# Side-chain choices in a minibinder against NAD-dependent DNA ligase

The binder covers a patch of NAD-dependent DNA ligase where a loop bearing a phenylalanine and two serines runs beside helices presenting tyrosines and acidic side chains. Structures and outcomes alike are computed, so every statement about binding is a prediction from a modelled interface rather than a measurement.

Target sequence: MLALINRRERQILLHSCIYYELDKNIISDYQFDMWSKELVELMEAYHNEFKASEYYSEFKEFTGSSGAFLNYRLLYDKACQMAKKYG

Starting binder, 92 residues: GDLKELKELFKKIKKSSKELLKLLKDDGADDDDVERLVREIESYHLQSDAIKDRDKSDEVQKLYAEIKSYLRRILRVLGKLYQARQARRRAQ

Computed backbone of the complex, before any changes:
């Protein structure tokens, strides 16, 4: 579960940065929302793994509603690389 | 009912979003007020999602789509302003 939590954290940060900083959409809003809901469920069900996760401090108050207020600039360079490849 | 509740949430979303927009343009705004409004918007959004999931009526689904469209547009503005503010705060 830790590996899945880390992956979802990274995906949500990355696509939030692409959407809000770069004004692009690589994935659908539906896909983003599904990953966000899944992450919140994982964080609640596997709290110890969440506390050990890579982006624990960034997601402590994440509700699954949107990525607008996450510190997604942590992944700015990677977001630019992905946006340049057009997904 | 659910439709009335969702209409009230939409009003709250608009009010909290407009207030947050004003605070984010004010360099002197209190950090606690900014964070309170962020949590309010996230809470109202989450409650709207819950109604959309439990009530499949056309009226609720159509109103939810309006709320989602509004949030999509306003959060692009609020998110950019919030990130700029947080970057300035970290630099101080």
């Amino acid at each position: 579960m830790l590996a899945l939590i880390n992956r979802r954290e990274r995906q949500i940060l990355l696509h939030s940065c692409i959407y809000y900083e770069l004004d692009k959409n690589i994935i659908s809003d539906y896909q983003f929302d599904m990953w966000s809901k899944e992450l919140v469920e994982l964080m609640e069900a596997y709290h110890n793994e969440f506390k050990a996760s890579e982006y624990y401090s960034e997601f402590k108050e994440f509700t699954g509603s949107s990525g607008a207020f996450l510190n997604y600039r942590l992944l700015y360079d990677k977001a630019c690389q992905m946006a340049k490849k057009y997904g | 009912g659910d439709l009335k509740e969702l209409k009230e949430l939409f009003k709250k979303i608009k009010k909290s979003s407009k207030e947050l927009l004003k605070l984010l343009k004010d360099d002197g705004a209190d950090d606690d007020d900014v964070e309170r409004l962020v949590r309010e918007i996230e809470s109202y959004h989450l409650q709207s999602d819950a109604i959309k999931d439990r009530d499949k009526s056309d009226e609720v689904q159509k109103l939810y789509a309006e709320i989602k469209s509004y949030l999509r547009r306003i959060l692009r503005v609020l998110g950019k302003l919030y990130q700029a503010r947080q970057a300035r705060r970290r630099a101080q």

Initially, binder Leu20, Val38, Glu42, Leu75, Leu78 and Tyr82, drawn from three helices, surround target Phe69. Basic residues on the third helix pair with target Asp23, Asp29 and Asp33.

## 1. Positions 76 and 80

Lysine in place of Arg76 and tyrosine in place of Lys80 leave predicted binding about the same, so the start remains the running best. Lys76 keeps the salt bridge to target Asp23, while Tyr80 gives up its own and the contact with target Tyr20. One bridge may suffice here.

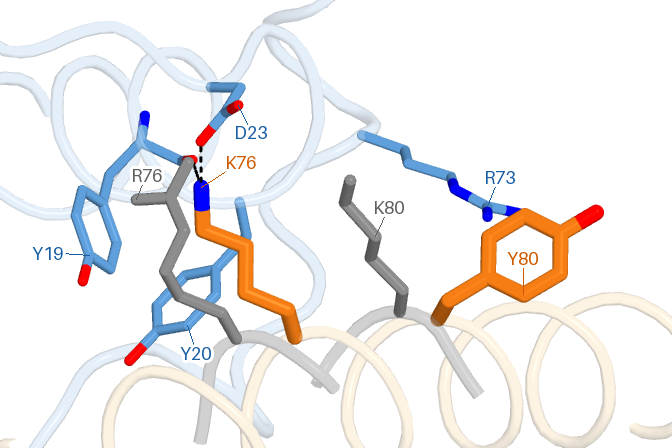
Lysine in place of Arg76 and tyrosine in place of Lys80 (old side chains gray, new orange), with target Tyr19, Tyr20, Asp23 and Arg73 in blue. Here and below, any dashes link polar atoms that lie close in one sampled model; some don't hold up in repeat predictions, and the text doesn't count them.

## 2. Positions 42 and 75

With glutamine in place of Glu42 and asparagine in place of Leu75, the modelled interaction gets weaker. Both positions lose packing against target Phe69, and a new hydrogen bond from Asn75 to target Ser66 apparently fails to compensate.

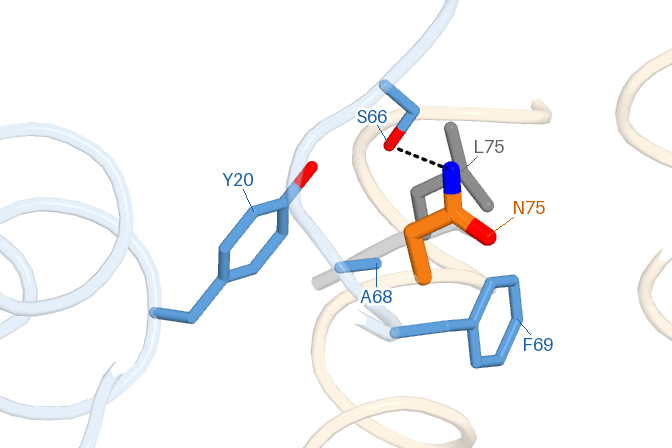
Asparagine in place of Leu75, with target Tyr20, Ser66, Ala68 and Phe69.

## 3. Positions 20, 80 and 82

Phenylalanine in place of Leu20, arginine in place of Lys80 and glutamate in place of Tyr82 make binding far less likely, by the model. No reliable complex emerges. Added bulk or charge could disrupt the pocket around target Phe69.

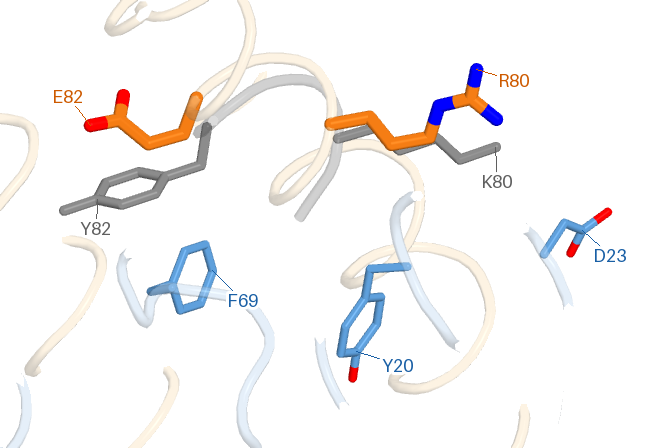
Arginine in place of Lys80 and glutamate in place of Tyr82, with target Tyr20, Asp23 and Phe69.

## 4. Positions 38, 72 and 87

Alanine in place of Val38, threonine in place of Arg72 and glycine in place of Ala87 are predicted to destabilize the complex greatly. The binder's placement becomes uncertain. Threonine cannot reproduce the salt bridge to target Asp29, alanine offers target Phe69 less surface, and glycine may loosen the helix.

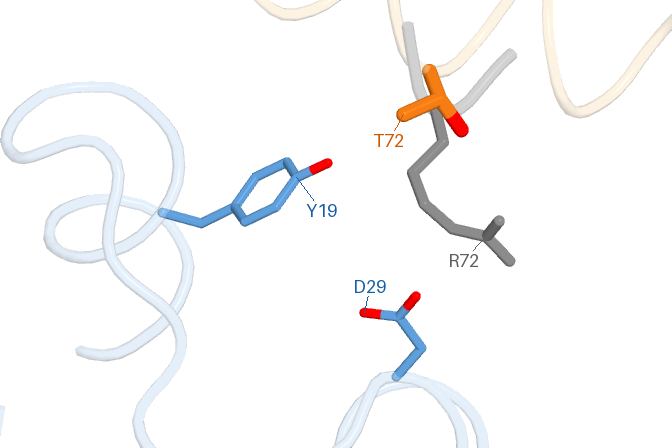
Threonine in place of Arg72, with target Tyr19 and Asp29.

## 5. Positions 42, 75 and 83

A binder with aspartate in place of Glu42, methionine in place of Leu75 and aspartate in place of Gln83 is predicted to bind far more weakly. Its contacts are unresolved, obscuring the cause. Gln83 hydrogen-bonds to the backbone of target Ala68 and Leu70, where a carboxylate might be repelled by carbonyl oxygens.

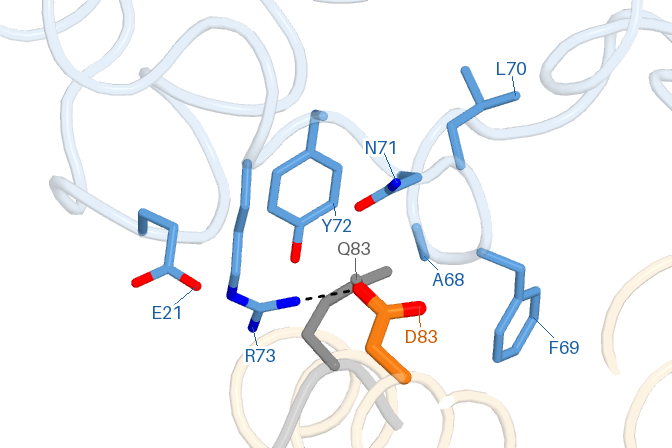
Aspartate in place of Gln83, with target Ala68, Leu70 and Tyr72.

## 6. Positions 75 and 76

Lysine in place of Leu75 and serine in place of Arg76 weaken the modelled interaction. The model settles on no dependable arrangement, but charge probably suits the leucine's nonpolar site poorly, and serine cannot form a salt bridge with target Asp23.

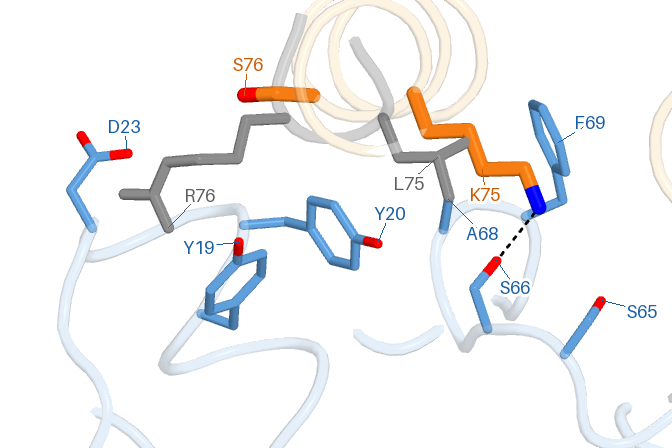
Lysine in place of Leu75 and serine in place of Arg76, with target Tyr19, Tyr20, Asp23 and Phe69.

## 7. Positions 76 and 83

Lysine in place of Arg76 and alanine in place of Gln83 are predicted to stabilize the complex, giving a new running best. Lys76 still bonds to target Asp23 and the Tyr19 backbone. Ala83 gives up glutamine's hydrogen bonds and rests against target Tyr72 and Arg73. Binder Gly79 gains a backbone hydrogen bond to target Tyr72, although Leu75 loses contact with target Tyr20. Since Lys76 also appears in the neutral first trial, alanine is a plausible, though unproven, source of the gain.

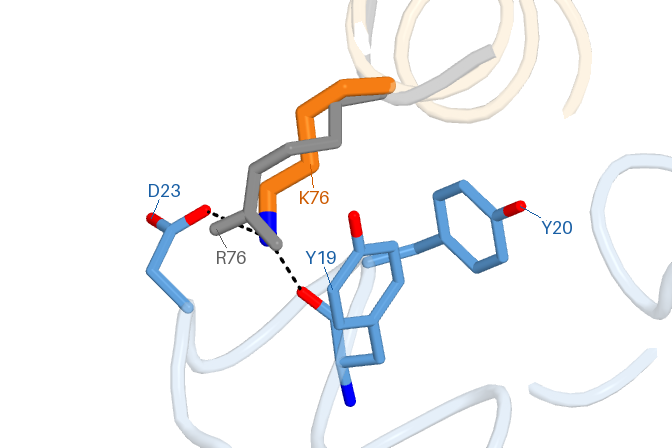
Lysine in place of Arg76, with target Tyr19, Tyr20 and Asp23.

## 8. Positions 20 and 46

With valine in place of Leu20 and glutamate in place of Leu46, the design is far less likely to bind, by the model, and cannot be placed reliably. Valine may fall short of target Phe69, while glutamate brings charge to a position that grazed target Thr63 and Ser65.

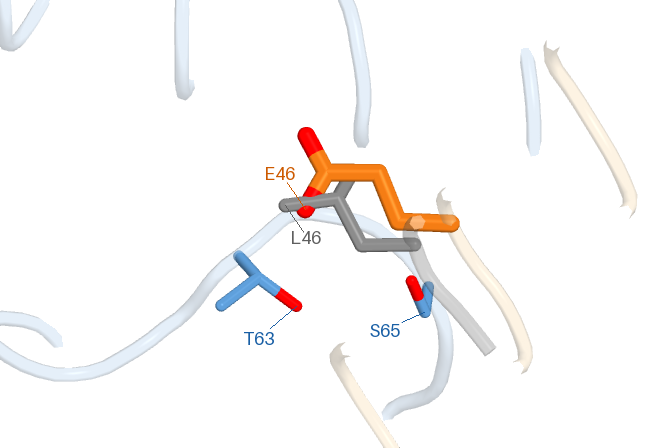
Glutamate in place of Leu46, with target Thr63 and Ser65.

## 9. Positions 23, 62 and 75

Alanine in place of Leu23, glutamate in place of Lys62 and glycine in place of Leu75 make the modelled interaction much weaker. Gly75 loses the packing against target Ala68 and Phe69, and neighbouring Lys76 loses its hydrogen bond to target Tyr19. The other two mutations lack stable target contacts but could affect the fold.

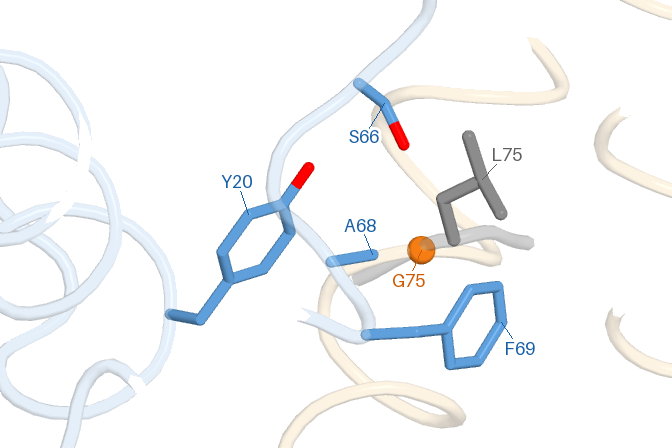
Glycine in place of Leu75, with target Tyr20, Ala68 and Phe69.

## 10. Positions 49 and 76

Histidine in place of Asp49 and glutamate in place of Lys76 are predicted to destabilize the complex severely. The geometry is uncertain, but repulsion between Glu76 and target Asp23 is a likely cause, as Asp49 only brushed target Ser65.

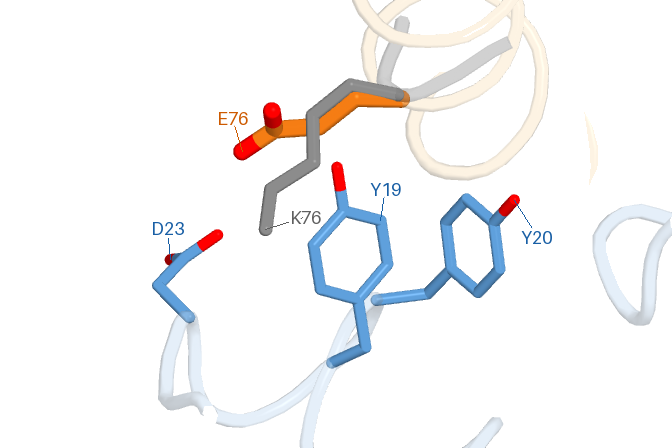
Glutamate in place of Lys76, overlaid on the earlier pose, with target Tyr19, Tyr20 and Asp23.

## 11. Positions 20, 42 and 68

Tyrosine in place of Leu20, valine in place of Glu42 and asparagine in place of Lys68 give far weaker predicted binding, with no trustworthy structure. Two neighbours of target Phe69 change shape, and the charge that initially paired with target Asp33 disappears. Any of these could contribute.

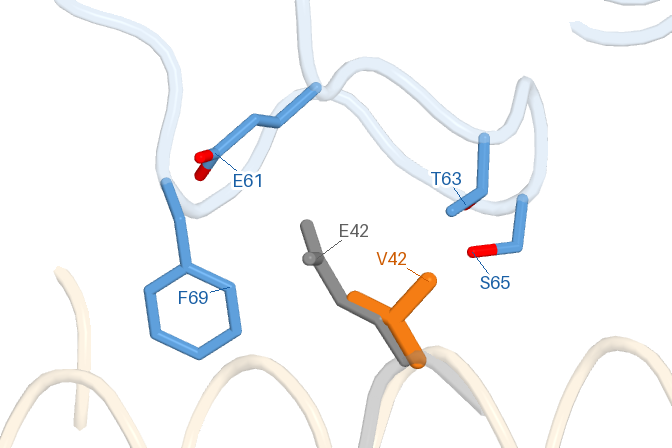
Valine in place of Glu42, overlaid on the earlier pose, with target Thr63, Ser65 and Phe69.

## 12. Positions 35 and 42

With glutamine in place of Glu35 and aspartate in place of Glu42, the binder is predicted to bind more tightly and becomes the running best. Position 42 trades packing against target Phe69 for light contacts with target Thr63, Ser65, Ser66 and Phe69, while position 35 has no lasting partner. These contacts do not clearly explain the gain.

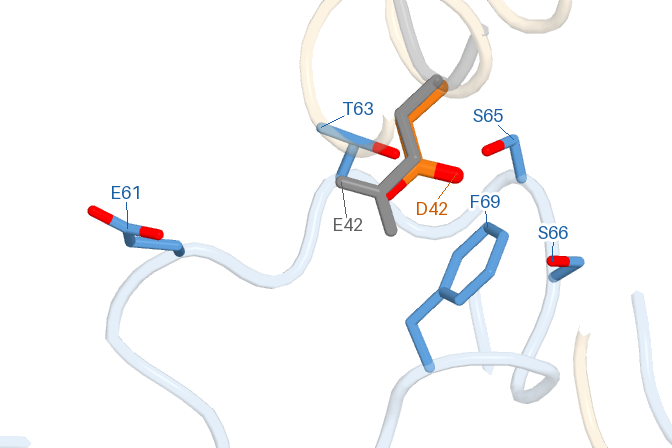
Aspartate in place of Glu42, with target Thr63, Ser65, Ser66 and Phe69.

## 13. Positions 8, 62 and 83

Serine in place of Glu8, alanine in place of Lys62 and histidine in place of Ala83 make binding much less likely, by the model. Of the three, only His83 engages the target, recovering the hydrogen bonds glutamine made. However, binder Gly79 and Arg90 lose hydrogen bonds to target Tyr72 and Asn71, and Lys80 loses packing against target Tyr20. The ring may displace the helix.

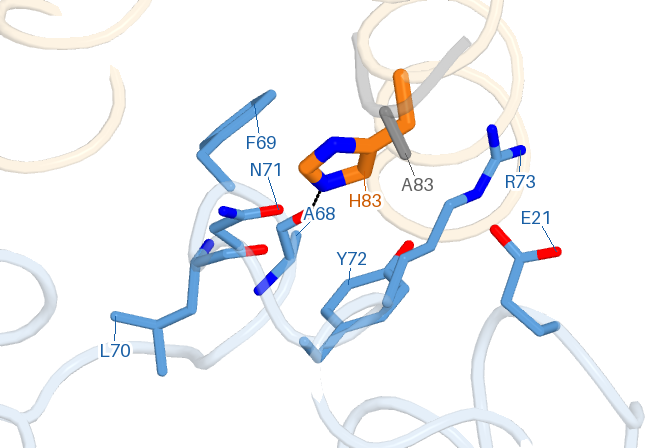
Histidine in place of Ala83, with target Ala68, Phe69, Leu70 and Tyr72.

## 14. Positions 79 and 82

Phenylalanine in place of Gly79 and leucine in place of Tyr82 sharply weaken the modelled interaction, leaving the binding mode undefined. The Gly79 backbone lies close to target Tyr72, so a large ring may not fit, and leucine may cover target Phe69 less well than tyrosine.

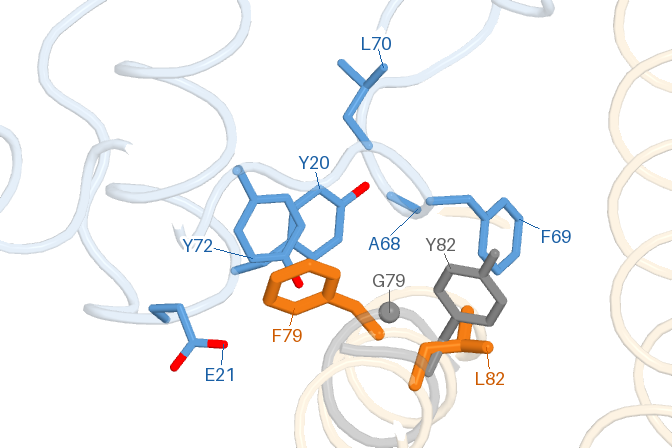
Phenylalanine in place of Gly79 and leucine in place of Tyr82, overlaid on the earlier pose, with target Tyr20, Phe69 and Tyr72.

## 15. Positions 52, 58 and 79

Glycine in place of Lys52, proline in place of Asp58 and alanine in place of Gly79 are predicted to stabilize the complex, and all are carried forward. Ala79 keeps the backbone bond to target Tyr72 and nestles against target Tyr20 and Ala68, plausibly filling a small gap. Leu75 regains target Tyr20, Lys80 switches from packing against that residue to bonding with its backbone, and Ala83 loses target Tyr72. Positions 52 and 58 lack persistent target contacts but may contribute indirectly.

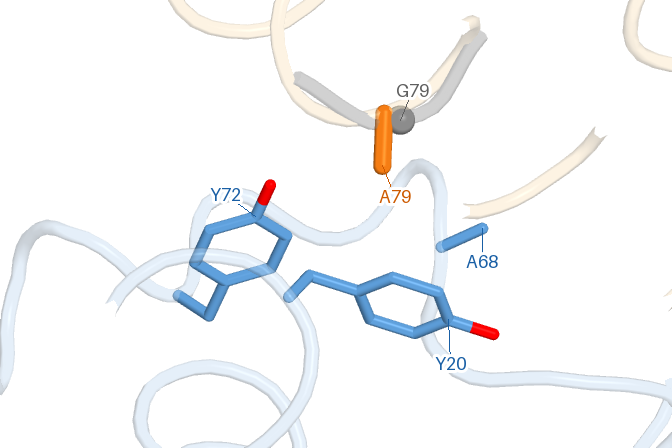
Alanine in place of Gly79, with target Tyr20, Ala68 and Tyr72.

## 16. Positions 38 and 42

With isoleucine in place of Val38 and glutamine in place of Asp42, the design is predicted to bind more weakly. Both new side chains touch target Phe69, but the hydrogen bond that Asp42 makes to target Ser65 in the running best disappears, which may explain the decline.

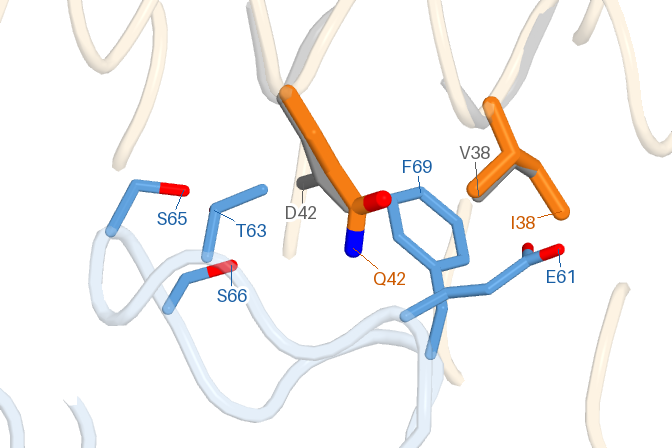
Glutamine in place of Asp42 and isoleucine in place of Val38, with target Ser65 and Phe69.

## 17. Positions 39 and 83

Tyrosine in place of Arg39 and methionine in place of Ala83 make the modelled interaction weaker. The salt bridge from Arg39 to target Glu61 is lost. Met83 adds contacts with target Phe69 and Tyr72, yet hydrogen bonds from Ala79 and Lys80 to target Tyr72 and Tyr20 break, again suggesting crowding.

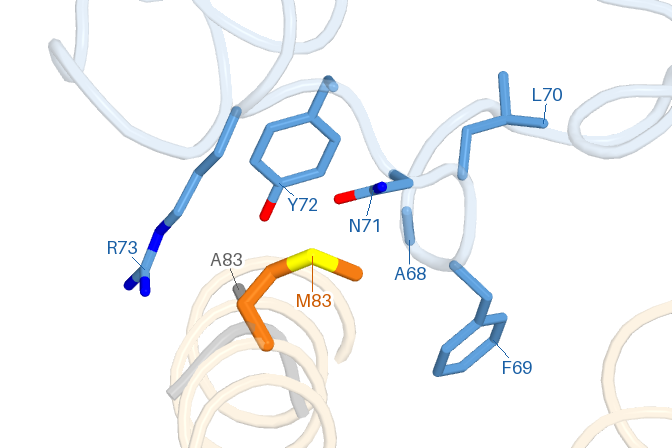
Methionine in place of Ala83, with target Phe69, Tyr72 and Arg73.

## The final design and the target's preferences

The overall best combines the mutations of trials 7, 12 and 15, and is predicted to bind far more tightly than the start, through a confidently modelled interface.

Final sequence: GDLKELKELFKKIKKSSKELLKLLKDDGADDDDVQRLVREIDSYHLQSDAIGDRDKSPEVQKLYAEIKSYLRRILKVLAKLYAARQARRRAQ

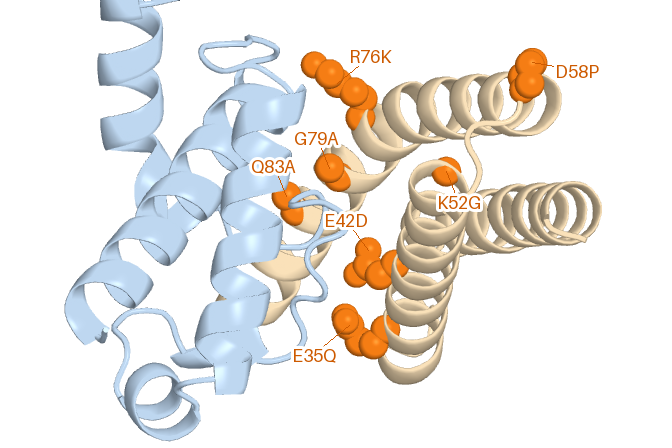
The final complex, with the target pale blue, the binder pale orange and side chains that differ from the start as orange spheres.

The predictions favor a nonpolar pocket for target Phe69, built from binder Leu20, Val38, Leu75, Leu78 and Tyr82. Around it they favor complementary charges: binder Lys76 and Lys80 at target Asp23, Arg72 at target Asp29, Arg39 at target Glu61 and Asp53 at target Lys37. Alanine appears to suit binder positions 79 and 83, where the helix approaches closely, and a short aspartate at 42 suits target Ser65.

Because mutations come in groups, individual rules remain inferences. The predictions nevertheless argue against shrinking the pocket residues or making them polar, placing an acid opposite target Asp23, and adding bulky side chains at binder positions 79 or 83, even when these bring new contacts.